User: The target is a DNA-binding transcriptional regulator of the MarR family. What is the site like where this 94-residue minibinder sits?

Target sequence: MMLEAGVEFFDLLVGVETALWNRVEGELLAADQVGLGTWMALRVLHRHGGGRRVRDLRAGLSITVGAASKLVDRLERDGLAVRRPHPDDRRSSLIVLTDAGERARTEGERLARRTLTAVLGDTTDVAAVTAALVRLQARLVSADEGALV

Starting binder: MKINYKKVYKVLSNYGQKEKFLNNFEDFKKGLSEEEKEAVDKQKEKALEELQEVLEDFEESGIKPNAQDMRFLVHEVSNKYLKKAKKEIRELRS

Folding the sequences together gives this model.
């Protein structure tokens, strides 16, 4: 019984996430914008004040640090971000969005918000599901940290 | 140019990304002329070349990608080359 509920939850989560991803990606492509993955990276790198580190992409996107570093290389090649020396640790870098990167993030935000609002509708259910997902995410992070000692 | 299709598709399959990659390009073809579909297929080949290059770079760097790395990469590369296909189709129609 509990095992069946967990499998059903997983199936529904995968289906809903895939549908949302495909719809947002479709809108971005139709508008000749950056792809959803690139937009999510720009969103993580966009924070008040200075830049962010490669490890922030790792945490924000659930990708490996090595892949995050390669992603930053691609963002720099495309003129969307630059690396700058970290003021407190010369062996690490801050990643700062360029003006083009900020414009791409802003346009992606507008399209993603419009698309998600149209699909998800009433925010009451979204807030409840979001709160539950936050708790599940925290549980998964704790389990990973405890299991690998 | 020298795509090892078996290797690239096997890696994509191992990460559950092969059908998503193929569907990204096949779904884009719906309603297109045969000439326009050829433009999409040309860009799909370039997408496979880039995927192979990135995967080789991961191997040479000692990076073992996780599932999210591969999902991210497939979506980025698919979007990049579908945008190029969209541009070519506009030129064919003008």
């Amino acid at each position: 019984m509990m095992l069946e509920a967990g499998v059903e939850f997983f199936d529904l989560l995968v289906g809903v996430e895939t549908a949302l991803w495909n719809r947002v990606e479709g809108e971005l492509l139709a508008a000749d914008q950056v792809g959803l993955g690139t937009w999510m990276a720009l969103r993580v790198l966009h924070r008040h004040g200075g830049g962010r580190r490669v490890r922030d992409l790792r945490a924000g996107l659930s990708i490996t640090v090595g892949a995050a570093s390669k992603l930053v290389d691609r963002l720099e090649r495309d003129g969307l971000a630059v690396r700058r020396p970290h003021p407190d640790d010369r062996r690490s870098s801050l990643i700062v969005l360029t003006d083009a990167g900020e414009r791409a993030r802003t346009e992606g935000e507008r399209l993603a918000r419009r698309t998600l609002t149209a699909v998800l509708g009433d925010t009451t259910d979204v807030a409840a599901v979001t709160a539950a997902l936050v708790r599940l995410q925290a549980r998964l992070v704790s389990a990973d940290e405890g299991a690998l000692v | 140019m020298k795509i090892n299709y078996k290797k690239v598709y096997k890696v994509l399959s191992n990460y559950g990304q092969k059908e998503k990659f193929l569907n990204n390009f096949e779904d884009f073809k719906k309603g297109l002329s045969e000439e326009e579909k050829e433009a999409v297929d040309k860009q799909k080949e370039k997408a496979l070349e880039e995927l192979q290059e990135v995967l080789e770079d991961f191997e040479e760097s000692g990076i073992k990608p996780n599932a999210q790395d591969m999902r991210f990469l497939v979506h980025e590369v698919s979007n990049k080359y579908l945008k190029k296909a969209k541009k070519e189709i506009r030129e064919l129609r003008s």

Model: The site spans helices and loops, mixing exposed backbone, hydrophobic side chains such as Trp21 and Leu29, and charged ones such as Glu17 and Lys70. The binder meets it mainly with helix 4. All structures and binding changes here are computed, and none is confirmed by measurement. Each mutant is compared with the template, the best design so far.

User: What happens with binder Ile63 to Leu, Phe72 to Tyr and Glu76 to Phe together?

Model: Ile63, in a loop, touches target Gly66. On helix 4, Phe72 meets target Gly37 and Leu61, and Glu76 forms a salt bridge with target Arg74. The combination is expected to hurt, so the start remains the template. The mutant cannot be placed reliably on the target, and no single swap can be blamed.

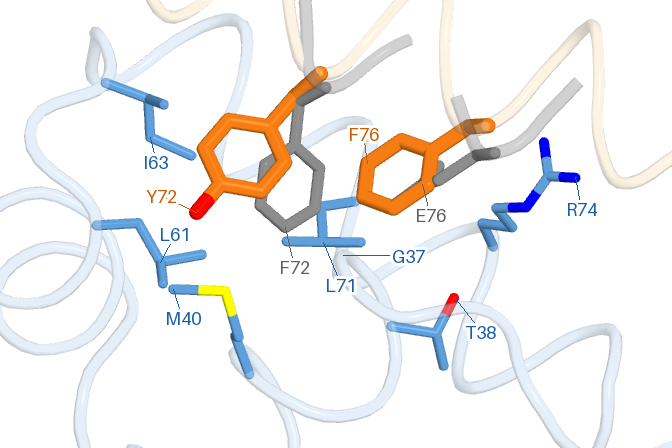
Phe72 to Tyr and Glu76 to Phe near target Gly37, Leu61 and Arg74, with old side chains gray, new ones orange and target residues blue. These views use one predicted model apiece and draw its polar contacts as dashes; the discussion ignores those that don't recur across predictions.

User: What about Asn79 to His, on helix 4?

Model: Asn79 rests against target Gly35 and hydrogen-bonds to its backbone. The swap is computed to be strongly favorable, and His79 enters the template. It contacts target Glu25, Leu28, Leu29, Val34 and Gly35, and bonds to the backbone of Gln33 and Gly35. The ring probably fills this niche while satisfying its polar groups.

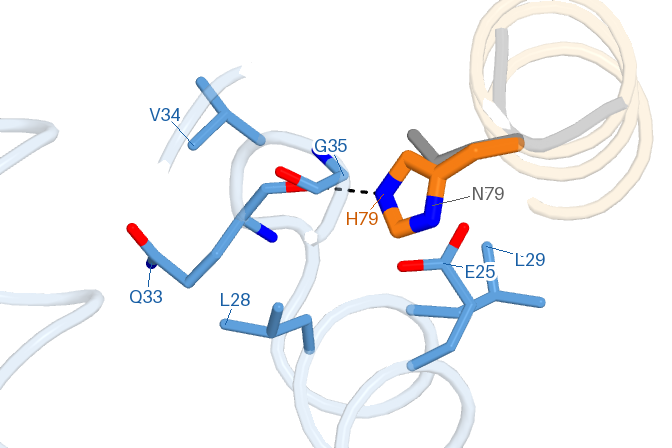
Asn79 to His near target Glu25, Leu29, Gln33 and Gly35.

User: And Glu76 to Gln?

Model: In this template, Glu76 hydrogen-bonds to the backbone and side chain of target Thr38. The swap is expected to hurt, so Glu stays. Gln bonds to target Thr38 and Arg74 but gives up the backbone bond and the charge, perhaps without enough packing to compensate.

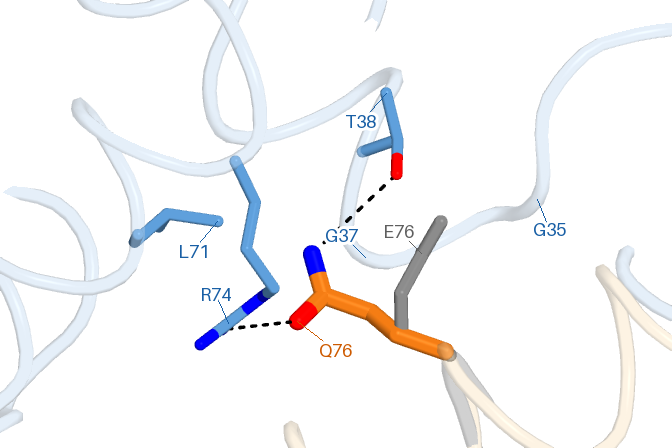
Glu76 to Gln near target Thr38 and Arg74.

User: How does His79 to Gln fare?

Model: His79 nestles between the target's Leu29 helix and Gly35 loop. Replacing it is computed to be very unfavorable, and His is kept. Gln touches only target Leu29 and Gly35, without the backbone bonds, suggesting that a flexible amide cannot stand in for the ring.

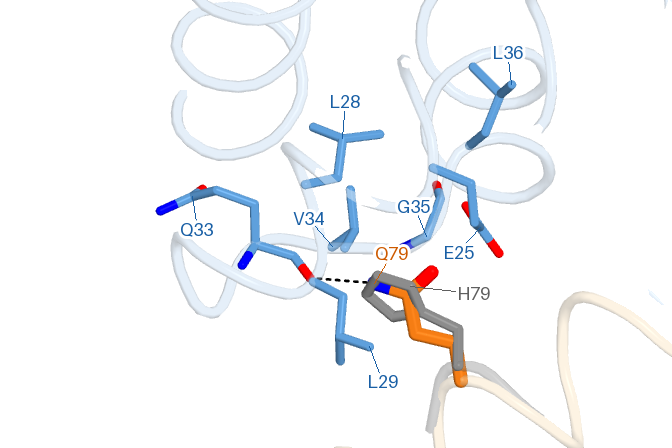
His79 to Gln near target Leu29, Gln33 and Gly35.

User: What does Arg71 to Asp do?

Model: Arg71, on helix 4, pairs with target Glu17 and lies against Trp21. The charge reversal is expected to hurt and is dropped. Asp makes no lasting target contact, probably being too short for Trp21 and repelled by Glu17.

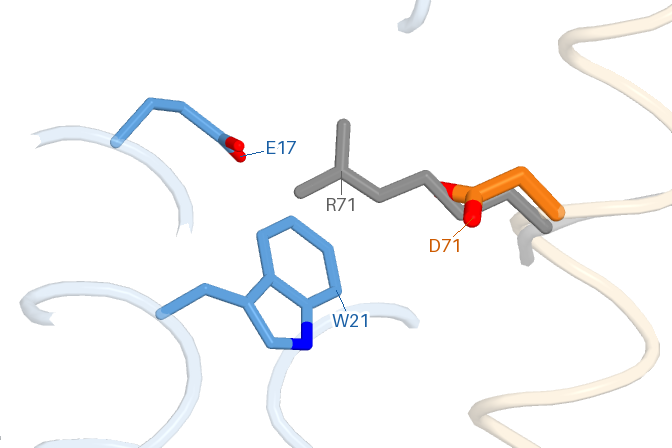
Arg71 to Asp near target Glu17 and Trp21.

User: And Phe28 to Tyr, on helix 2?

Model: Phe28 leans on target Leu29. Predicted binding is about unchanged, so the template stands. Tyr keeps that contact, and its hydroxyl appears to add nothing.

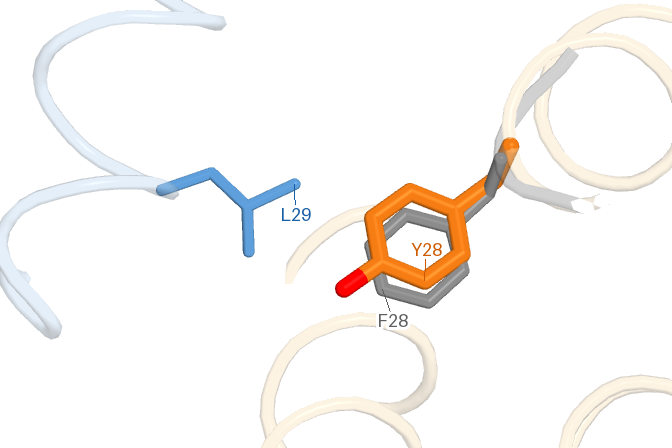
Phe28 to Tyr beside target Leu29.

User: What about combining Asn66 to Tyr, Asp69 to Arg and Phe72 to Met?

Model: Loop residue Asn66 touches target Thr64. Asp69, on helix 4, hydrogen-bonds to that threonine and contacts target Ile63 and Ala67, while Phe72 sits among target Trp21, Gly37, Met40, Leu61 and Ile63. This mutant is expected to hurt greatly and is set aside. Its position on the target is uncertain. Losing the aspartate's bonds or the aromatic packing could matter, but the effects cannot be separated.

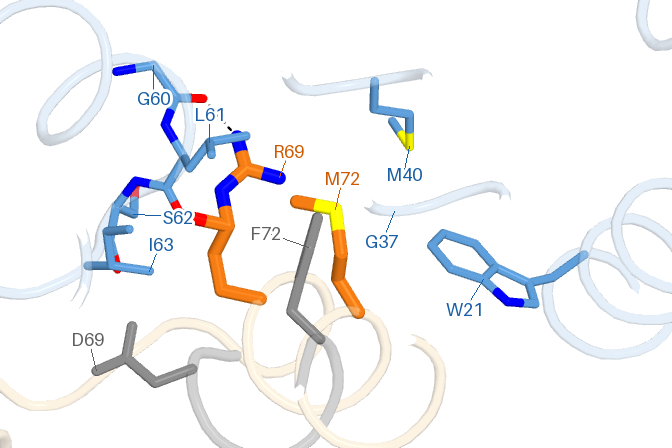
Phe72 to Met and Asp69 to Arg near target Trp21, Met40, Leu61 and Ile63.

User: How about Leu82 to Val, on helix 4?

Model: Leu82 lies against target Leu29. The swap is computed to be unfavorable, so Leu remains. Val still reaches that leucine, but binder Phe28 no longer does. Branching next to the backbone may suit this helix poorly and disturb nearby packing.

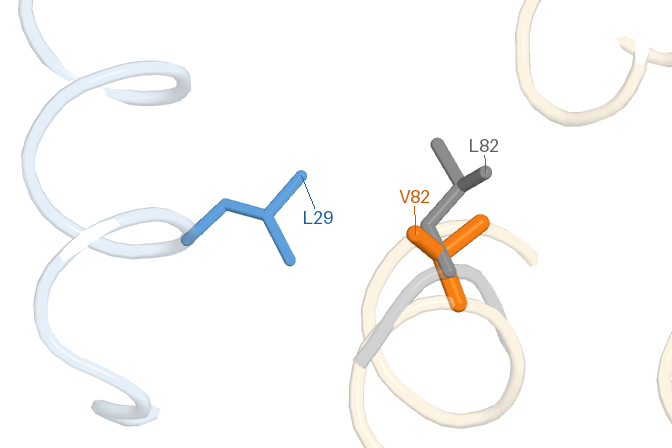
Leu82 to Val beside target Leu29.

User: What of Phe58 to Tyr, Glu60 to Lys and His79 to Arg?

Model: On helix 3, Phe58 touches target Ala67 and Lys70, and Glu60 has no regular target partner. His79 occupies the niche by target Gly35. Together the swaps are computed to be highly unfavorable, and none is kept. Tyr58 loses target Ala67, and Lys60 stays unengaged. Arg79 gains a salt bridge to target Glu25 but loses Val34 and the Gly35 backbone bond. A poorer fit there is plausible, though Arg79 is not tested alone.

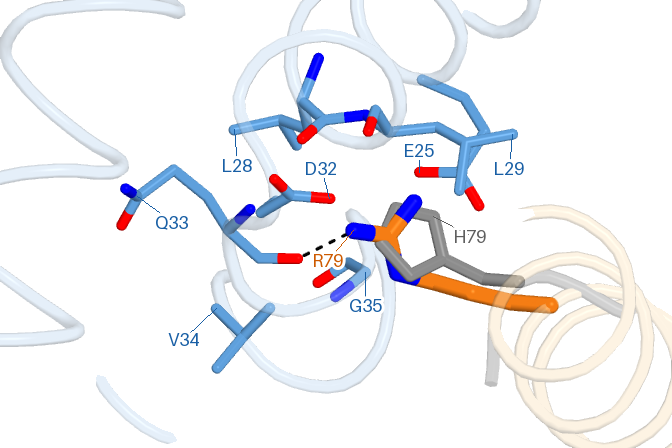
His79 to Arg near target Glu25, Leu28, Val34 and Gly35.

User: And Ser61 to Glu, on helix 3?

Model: Ser61 hydrogen-bonds to target Lys70. This swap is expected to help, and Glu61 joins His79 in the template. It forms a salt bridge with that lysine, so charge pairing is the likely reason. Binder Glu50 also picks up a bridge to target Arg77.

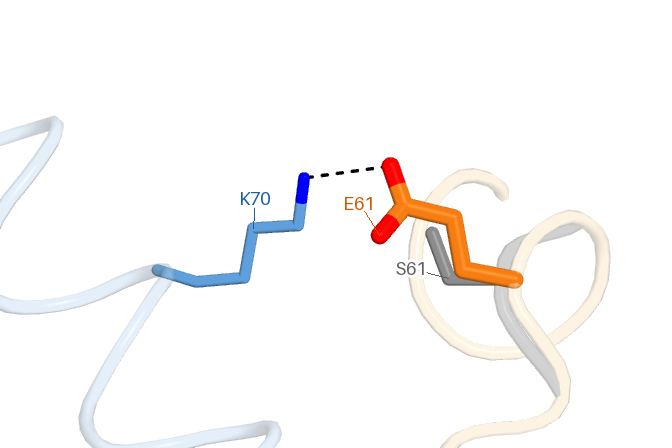
Ser61 to Glu beside target Lys70.

User: What happens with Lys20 to Gln, Arg71 to Lys and His75 to Tyr?

Model: Lys20, on helix 2, hydrogen-bonds to target Asn22. Arg71 meets target Glu17 and Trp21, and His75, on helix 4, touches and bonds to that tryptophan. The set is computed to be favorable, and all three swaps carry forward. Gln20 only grazes target Thr18 and Asn22, while Lys71 keeps the arginine's contacts. Tyr75 lies against target Trp21 and Glu25 and bonds to Asn22, and binder His79 gains a bond to Glu25. The gain may come from this rearranged network, with no swap individually credited.

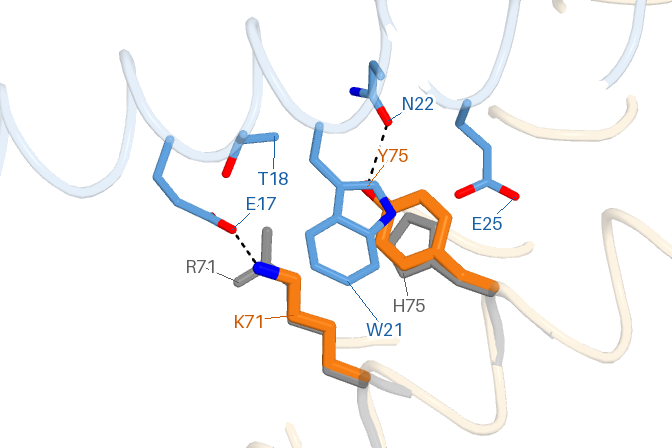
His75 to Tyr and Arg71 to Lys near target Glu17, Trp21, Asn22 and Glu25.

User: And Glu61 to Asp, Lys83 to Leu and Arg90 to Phe?

Model: Glu61 pairs with target Lys70. On helix 4, Lys83 touches target Leu29 and Asp32, bonding to the latter's backbone, and Arg90 pairs with that aspartate. Little change is predicted, and the template holds. Asp61 keeps its salt bridge, Leu83 keeps the packing without the bond, and Phe90 disengages. The lost contacts seem dispensable, unless effects cancel.

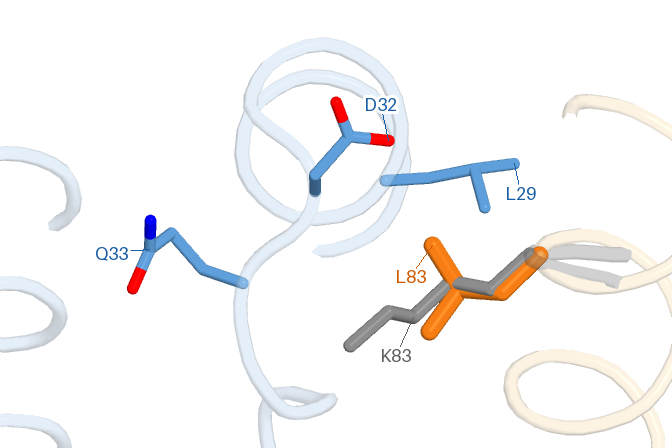
Lys83 to Leu near target Leu29, Asp32 and Gln33.

User: How do Tyr75 to Ser, His79 to Leu and Lys86 to Phe fare?

Model: Tyr75 covers target Trp21, and His79 bonds to target Glu25, Gln33 and Gly35. Lys86, on helix 4, bonds to the backbone of target Leu29 and Ala30 and pairs with Asp32. The mutant is expected to hurt badly and is discarded. Ser75 still touches target Trp21 and bonds to Glu25, but Leu79 makes no hydrogen bonds and Phe86 loses steady contact. Nonpolar side chains probably cannot satisfy this stretch of backbone, although each swap's share is unknown.

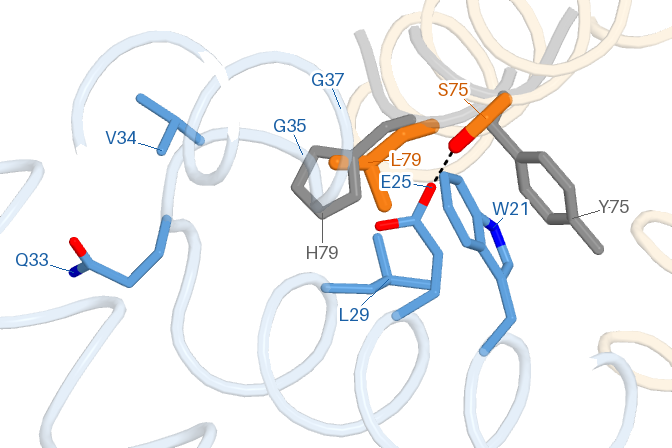
His79 to Leu and Tyr75 to Ser near target Trp21, Glu25, Leu29 and Gly35.

User: What about Ala67 to Arg in the binder's helix 4?

Model: This alanine has no persistent target contact. The swap is computed to be neutral and is not adopted. Arg finds no partner either, which probably explains the result.

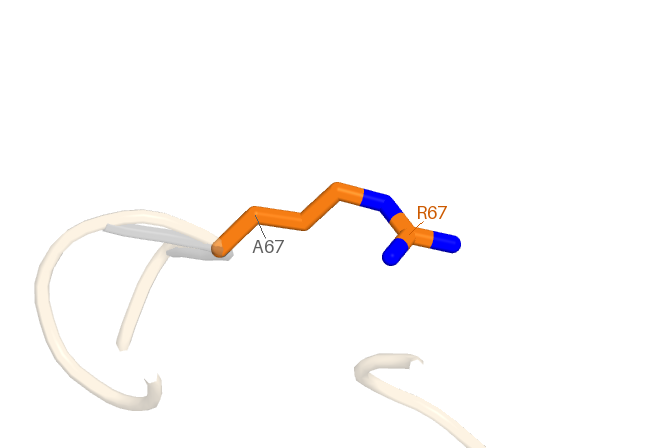
Binder Ala67 to Arg, with no target residue close enough to draw.

User: And Glu76 to Trp?

Model: Here Glu76 lies against target Arg74 and forms a salt bridge with it. Binding is expected to stay much the same, so Glu remains. Trp also rests on that arginine, and its broad ring may make up for the lost charge pair.

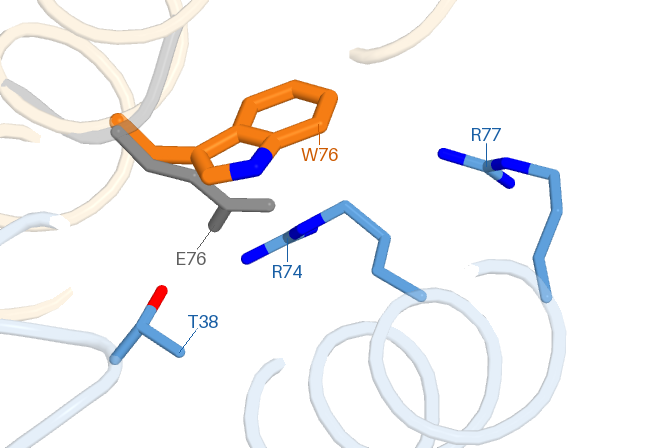
Glu76 to Trp near target Thr38, Arg74 and Arg77.

User: What does Tyr75 to His do?

Model: Tyr75 contacts target Trp21, Asn22 and Glu25. The reversal makes little computed difference, and Tyr stays. His touches and hydrogen-bonds to target Trp21. Either ring seems to serve, so tyrosine alone is unlikely to explain the gain when it arrives with Gln20 and Lys71.

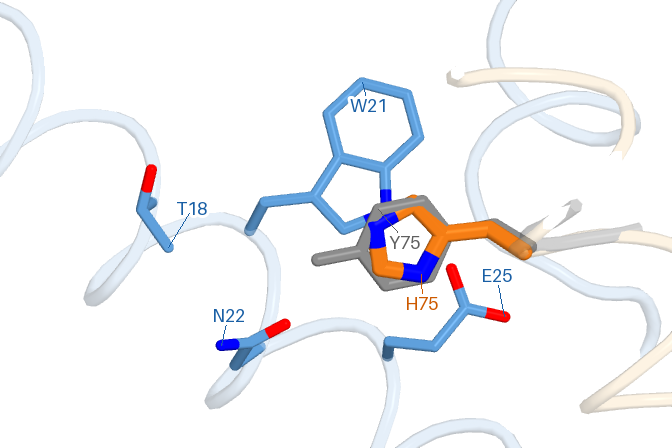
Tyr75 to His near target Trp21, Asn22 and Glu25.

User: How about Leu82 to Asn?

Model: Leu82 touches target Leu29. The predicted effect is negligible, leaving the template as it is. Asn keeps the contact. Like Leu, it branches farther from the backbone than Val, so shape may matter more here than hydrophobicity.

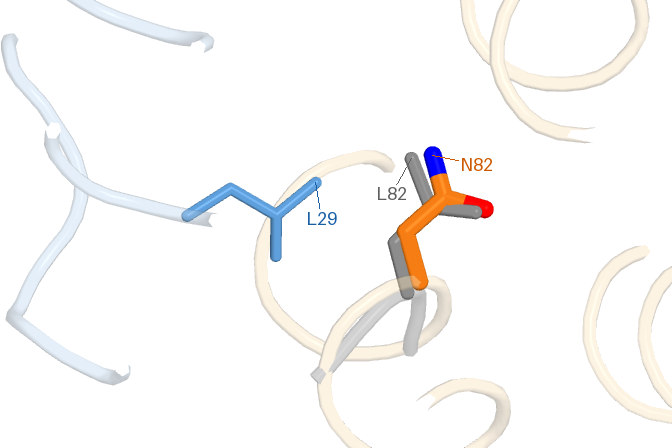
Leu82 to Asn beside target Leu29.

User: And Arg90 to Asn?

Model: Arg90 forms a salt bridge with target Asp32. The swap is expected neither to help nor to hurt, and Arg is retained. Asn has no steady partner, again suggesting that this outlying bridge contributes little.

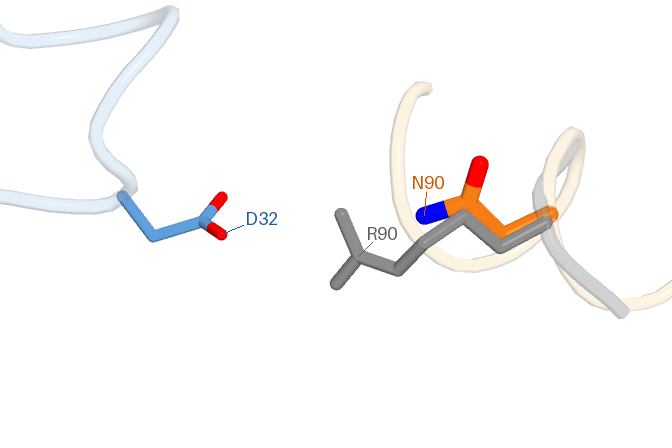
Arg90 to Asn near target Asp32.

User: Which design ranks best overall?

Model: It is the template carrying Lys20 to Gln, Ser61 to Glu, Arg71 to Lys, His75 to Tyr and Asn79 to His. It is computed to be far more favorable than the start, with a confidently predicted interface.

Its sequence: MKINYKKVYKVLSNYGQKEQFLNNFEDFKKGLSEEEKEAVDKQKEKALEELQEVLEDFEEEGIKPNAQDMKFLVYEVSHKYLKKAKKEIRELRS

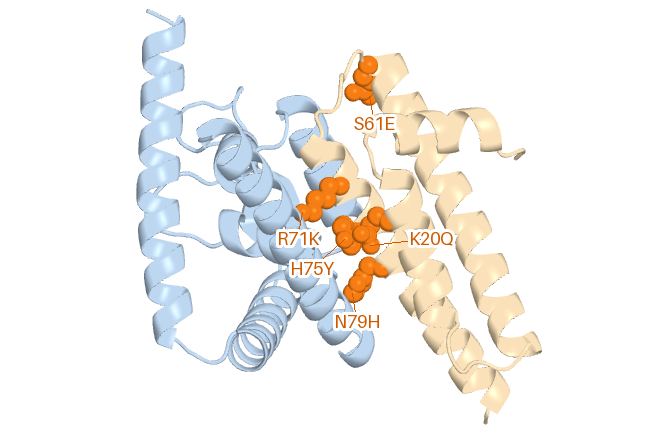
The whole final complex, with the target pale blue, the binder pale orange and side chains that differ from the start as orange spheres.

User: What does this target want from a binder?

Model: Above all, the predictions favor histidine at binder position 79, fitting beside target Leu29 while bonding to the Gln33 and Gly35 backbone. They also favor an acid at 61 facing target Lys70, and a long positive side chain at 71 facing target Glu17 and Trp21. Either His or Tyr suits 75. Binder Asp69, Phe72 and Lys86 look worth keeping, though they change only alongside other residues.

Binder positions 28, 67, 83 and 90 tolerate the swaps tried, 76 accepts Glu or Trp, and 82 accepts Leu or Asn. The predictions argue against Asp at 71, Gln at 76, Val at 82 and, most strongly, giving up His79.